# Nanobody substitutions against a Paenibacillus DUF2642 domain-containing protein

The target is a DUF2642 domain-containing protein from Paenibacillus, possibly a single domain of it: MSFEQLLSTHIGRTIEVFLANEFFSGQLLSVNNGTFTINFVDSYSSTQLTILIQSVEYLRVLLIFP

The starting binder is a nanobody, numbered sequentially along its chain: QVQLVESGGGLVQAGGSLRLSCAASGFPAELHTIAWYRQAPGKEREWVAAILPDGSFTKYADSVKGRFTISRDNAKNTVYLQMNSLKPEDTAVYYCYVARLGQYWGQGTQVTVSA

Structure prediction before any mutation:
């Protein structure tokens, strides 16, 4: 199973994504064509971010309930 | 309710040090990644550092690497940011952040570094 295929099984879950010089977290909305999109929420707004899978250094899927 | 409260900010001379604290309540913070972000006047909020729940992995933005250290004390439900060799460019409001359902931010603490 490719990383892209594995990531697709987690659509709807909150993920944490470490890039070279960025950290983002949010709900995984879609996975397409070597990219994925998350809904990143700050205190004022929400923003959809589309991220290249190849740019990810480390990714976690949050499976722990509150 | 989930609450994050930053403290430890202030005015410091360039080359000095400050230690920020992020006190968490209303959730088991030891189960979550905690991150620091900062926002300088006229700039977008930028990521500074993050620490995983067990402390096994920390990561820093290039601009602070080697000068800042993130740590956690899970017994106190608190995350720290030790800031050394401070520069005027580090002047910003510093926020702690946790990503769980609802994504939560603290109110921020001001750090001002004078030349």

All structures and outcomes here are computed predictions, not assay measurements.

## Leu52Tyr

Does Leu52Tyr reduce the binder's affinity for the target? No, predicted affinity stays about level. In CDR2, Leu52 rests against the target's Phe18, Tyr58 and Arg60. Tyrosine keeps Phe18 and Arg60 but loses Tyr58, which the binder's Lys59 picks up. The larger ring seems tolerated without adding anything, and the starting design remains the running best.

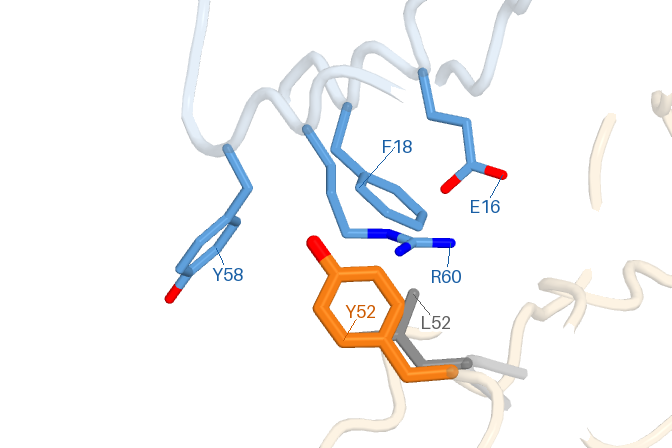
Leu52Tyr beside target Glu16, Phe18, Tyr58 and Arg60, with the old side chain gray, the new one orange and target residues blue. Throughout, dashed lines are the polar contacts of just the one model drawn; the discussion ignores those that don't recur across predictions.

## Leu52Phe/Ser56Arg

Would you keep the Leu52Phe/Ser56Arg variant or drop it? Drop it; predicted binding suffers. Of these CDR2 residues, only Leu52 had steady contact with the target. The variant cannot be placed reliably on the target, so contacts do not reveal which substitution is responsible.

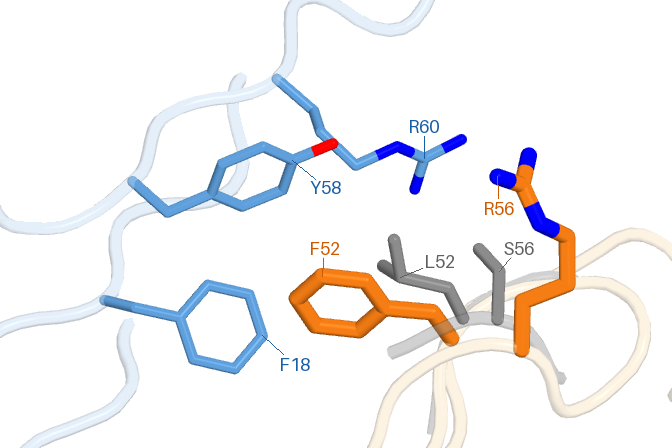
Leu52Phe/Ser56Arg with target Phe18, Tyr58 and Arg60.

## Thr33Ser/Gln103Arg

Assume Thr33Ser/Gln103Arg is introduced. Is binding predicted to drop? Yes, and no dependable binding mode emerges. Thr33 in CDR1 hydrogen-bonds to the target's Glu16 and Arg60 and lies against Glu16 and Phe23. Gln103 in CDR3 hydrogen-bonds to the backbone of target Val41. Losing threonine's methyl group or replacing a neutral amide with a long, charged side chain could each do harm.

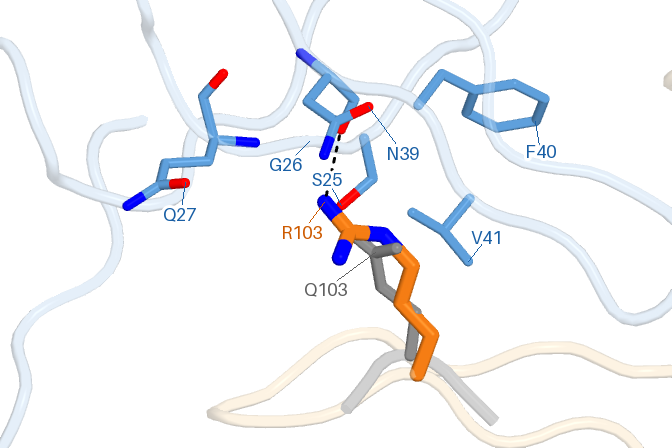
Gln103Arg near target Ser25, Phe40 and Val41.

## Leu52Pro/Tyr97Glu

What is the predicted effect of Leu52Pro/Tyr97Glu on binding? Negative, and strongly so. Tyr97 in CDR3 meets the target's Phe23 and Phe40 and hydrogen-bonds to its Ser25. Glutamate would bring charge to this aromatic surface, while proline could distort CDR2. With no trustworthy arrangement of the complex, both explanations remain conjecture.

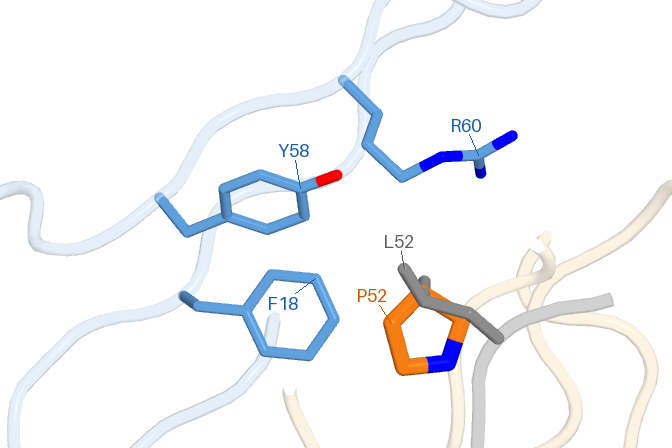
Leu52Pro with target Phe18, Tyr58 and Arg60.

## Thr33Ser/Pro53Leu

Is there any binding benefit from Thr33Ser/Pro53Leu? None; it is a predicted liability. Pro53 in CDR2 leans on the target's Arg60, which Thr33 also engages, so both substitutions may disturb the same patch. The variant's position on the target is uncertain, and their effects cannot be separated.

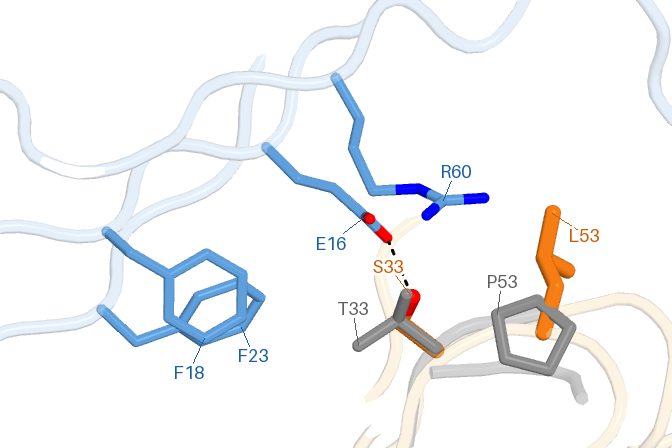
Thr33Ser/Pro53Leu with target Glu16, Phe18, Phe23 and Arg60.

## Ala99Asn

Can you say whether Ala99Asn raises binding? It does, in the prediction. Ala99 in CDR3 simply sits against Ser25, on a target strand. Asparagine keeps that contact and adds hydrogen bonding, a plausible match between an amide and a small polar residue. The gain comes even though the binder's Tyr97 loses its hydrogen bond to Ser25 and its Lys59 loses a salt bridge to target Glu57. This variant becomes the running best.

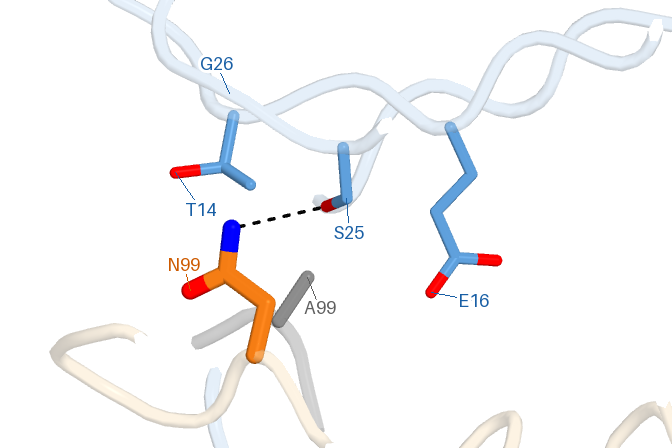
Ala99Asn with target Thr14, Glu16, Ser25 and Gly26.

## Arg100Tyr/Leu101Tyr

Does Arg100Tyr/Leu101Tyr reduce affinity? No, it raises predicted affinity. Neither arginine nor tyrosine at CDR3 position 100 holds a steady contact. Leu101 grazes the target's Phe65, and Tyr101 brushes both Ile64 and Phe65.

Such light contacts hardly explain the gain. However, the binder shifts on the target, and its Lys59 regains the salt bridge to Glu57 and hydrogen-bonds to the Leu19 backbone. The benefit may therefore be indirect. Both tyrosines join Asn99 in the running best.

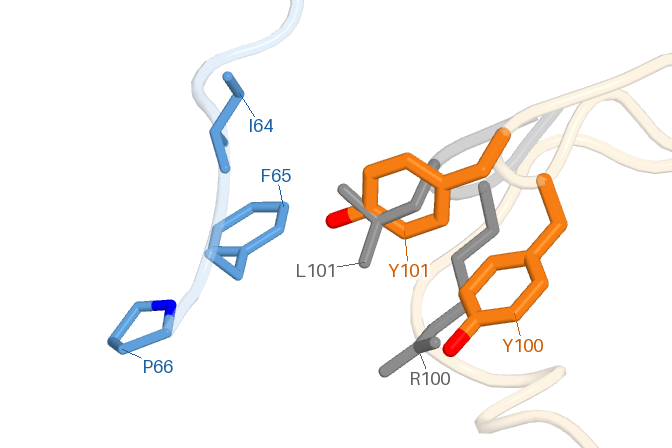
Arg100Tyr/Leu101Tyr near target Ile64, Phe65 and Pro66.

## Tyr97Leu

Would you keep Tyr97Leu or drop it? Drop it; modelled binding weakens. In the running best, Tyr97 lies against the target's Phe23, whereas leucine makes no lasting contact. Hydrophobicity alone appears insufficient, and the reach or flat shape of a ring may matter.

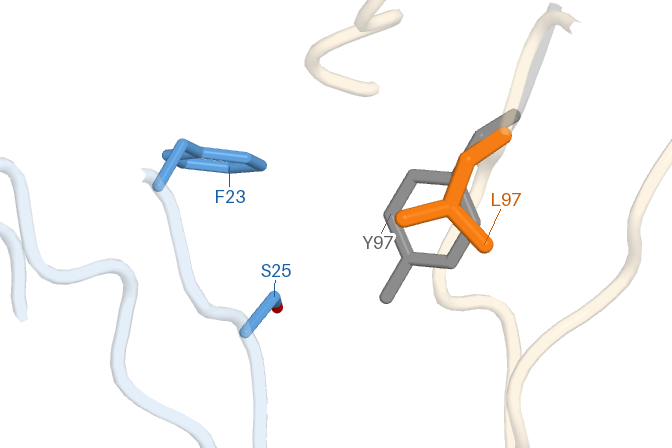
Tyr97Leu with target Phe23 and Ser25.

## Pro28Thr/Leu52Phe

Suppose Pro28Thr/Leu52Phe is introduced. Is binding predicted to drop? Yes, sharply. Position 28 in CDR1 has no steady contact with either side chain. At 52, phenylalanine keeps target Tyr58 but trades Arg60 for Phe18, and the binder's Lys59 loses its bond to the target's Leu19 backbone. Since tyrosine was tolerated at 52 earlier, bulk alone is an unconvincing explanation. Removing the proline could also reshape CDR1.

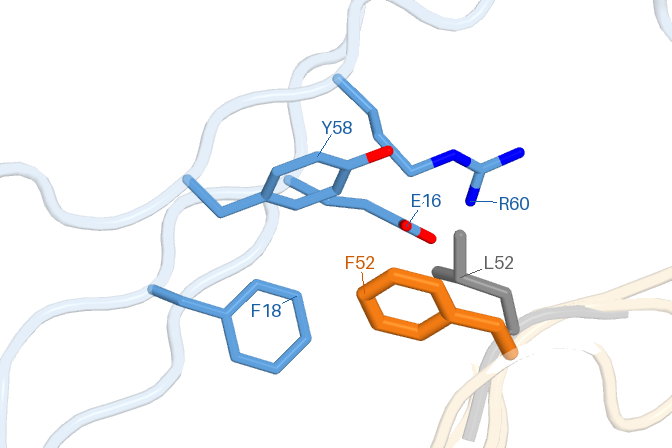
Leu52Phe with target Glu16, Phe18, Tyr58 and Arg60.

## Asn99Thr

What is the predicted effect of Asn99Thr? Negative, by a wide margin. Asn99 now nestles against the target's Ser25 and hydrogen-bonds to both its side chain and its backbone. Threonine retains only the side-chain bond, and the binder's Tyr97 bonding to Ser25 again does not compensate. A short, branched alcohol probably cannot span what the amide does.

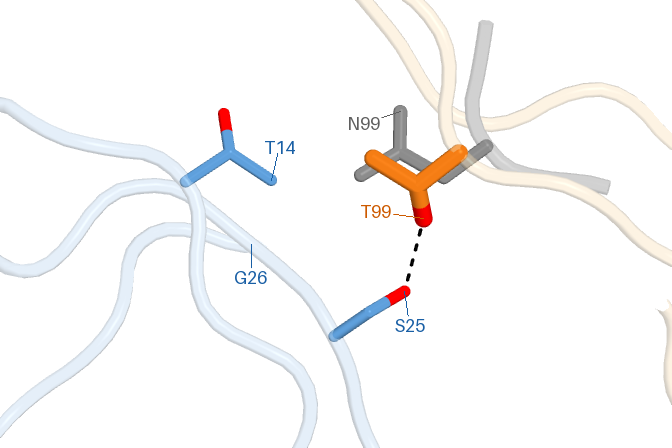
Asn99Thr with target Thr14, Ser25 and Gly26.

## Tyr97His

Does Tyr97His bring any binding benefit? No benefit and no harm are predicted. Histidine only skims the target's Phe23, while the binder's Leu31 and His32 gain contact with target Pro66. Those contacts may compensate, or a flat ring may suit this site better than leucine does. The running best keeps Tyr97.

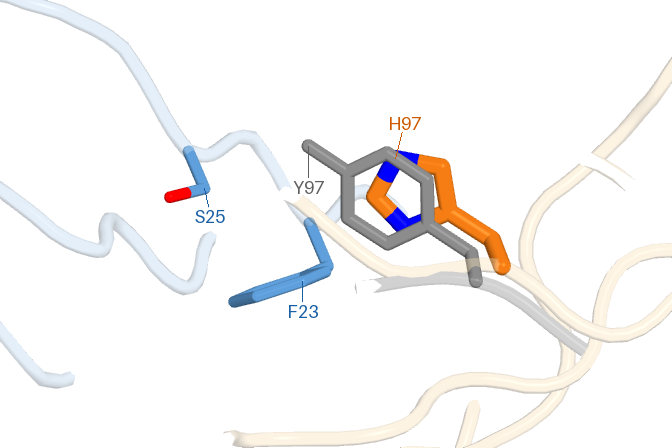
Tyr97His with target Phe23 and Ser25.

## Thr33Ser/Leu52Ala

Can you say whether Thr33Ser/Leu52Ala raises binding? It doesn't; predicted binding falls steeply. Ser33 still hydrogen-bonds to the target's Glu16, but loses the bond to Arg60 and the close fit against Glu16 and Phe23. Ala52 no longer reaches target Tyr58 or Arg60. Together, the smaller side chains likely leave this patch poorly filled, though neither is tested alone.

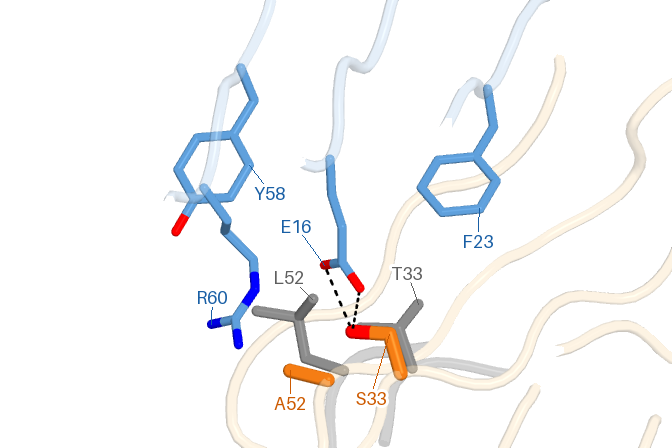
Thr33Ser/Leu52Ala with target Glu16, Phe23, Tyr58 and Arg60.

## Phe57Trp

Does Phe57Trp reduce affinity? No, computed affinity is essentially unchanged. Both rings at this CDR2 position rest on the target's Phe18 and Tyr58. Tryptophan finds no new partner, suggesting that phenylalanine already covers the useful surface. Phe57 stays in the running best.

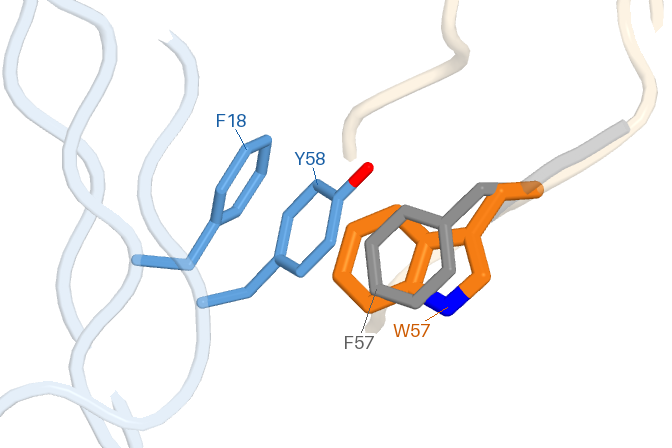
Phe57Trp with target Phe18 and Tyr58.

## Tyr97Ala/Asn99Gly

Would you keep Tyr97Ala/Asn99Gly or drop it? Drop it; predicted binding suffers badly. Ala97 loses the target's Phe23, and Gly99 gives up the hydrogen bonding, making only glancing contact with target Ser25 and Leu62. The binder's Thr33, Trp47 and Phe57 also shed contacts, so stripping these CDR3 side chains may loosen the wider interface.

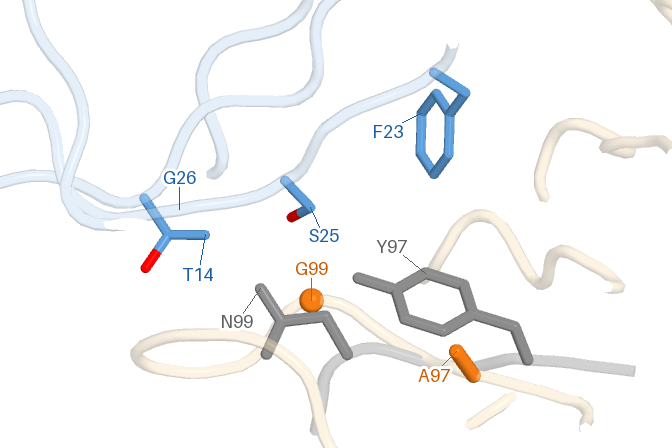
Tyr97Ala/Asn99Gly with target Thr14, Phe23, Ser25 and Gly26.

## Tyr101Asp

Assume Tyr101Asp is introduced. Is binding predicted to drop? Yes, it is. Tyrosine's light touch on the target's Ile64 and Phe65 disappears with aspartate. A short, charged side chain is probably a poor neighbor for this hydrophobic loop. This argues against aspartate here, but does not establish which tyrosine produced the earlier gain.

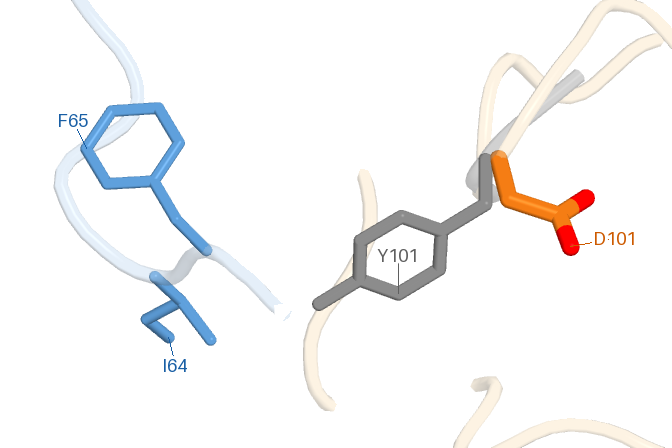
Tyr101Asp with target Ile64 and Phe65.

## Asn99Glu

What is the predicted effect of Asn99Glu? Negative, and markedly so. Glutamate lies against the target's Thr14 and Ser25 but makes none of asparagine's hydrogen bonds. It is longer and its carboxylate cannot donate a hydrogen bond, so it may bring charge to the interface without a suitable partner. The running best keeps Asn99.

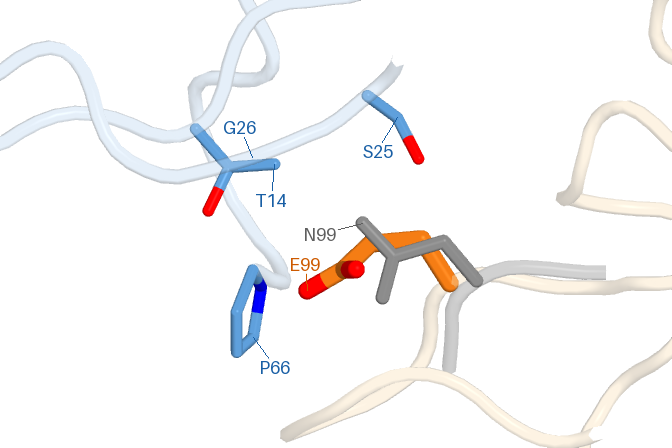
Asn99Glu with target Thr14, Ser25, Gly26 and Pro66.

## What this target wants from a binder

The best design overall carries Ala99Asn/Arg100Tyr/Leu101Tyr. It is predicted to bind far better than the start, with moderate confidence in the modelled interface.

Its sequence is: QVQLVESGGGLVQAGGSLRLSCAASGFPAELHTIAWYRQAPGKEREWVAAILPDGSFTKYADSVKGRFTISRDNAKNTVYLQMNSLKPEDTAVYYCYVNYYGQYWGQGTQVTVSA

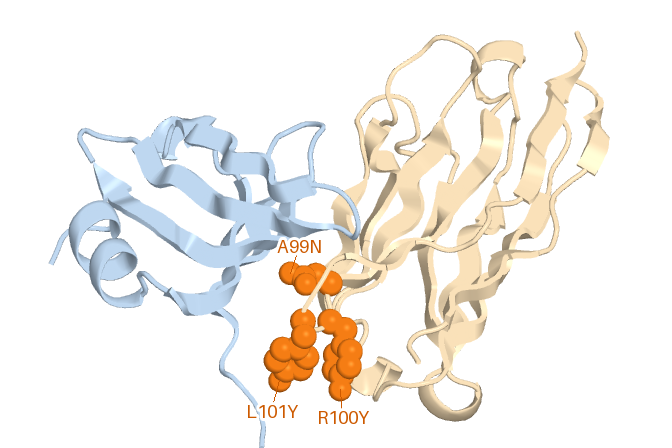
The final complex, with the target pale blue, the binder pale orange and side chains that differ from the start as orange spheres.

The predictions favor covering the target's aromatic strand residues, Phe18, Phe23 and Tyr58, with hydrophobic side chains. The binder supplies Ala35, Trp47, Ala50, Leu52, Phe57 and Tyr97. Tryptophan serves about equally at 57, as does histidine at 97 and, in the starting design, tyrosine at 52.

Around that surface, they favor well-placed polar groups. The clearest case is the binder's Asn99, whose neutral amide engages both the side chain and backbone of target Ser25. Binder Thr33 bonds to target Glu16 and Arg60, and binder Lys59 pairs with target Glu57. The binder's Tyr37, Asp62 and Gln103 add hydrogen bonds to the target's Phe23 backbone, Asn21 and Ser25 backbone, respectively, although these three are never varied alone. Tyrosines at binder positions 100 and 101 are favored as a pair, despite little direct contact.

The predictions disfavor threonine or glutamate at 99, leucine at 97 and aspartate at 101. Every variant with serine at 33, or with phenylalanine, proline or alanine at 52, also fares worse, as does shrinking 97 and 99 together. Those results all come from paired substitutions, so they are reasons for caution about the combinations more than verdicts on any one residue.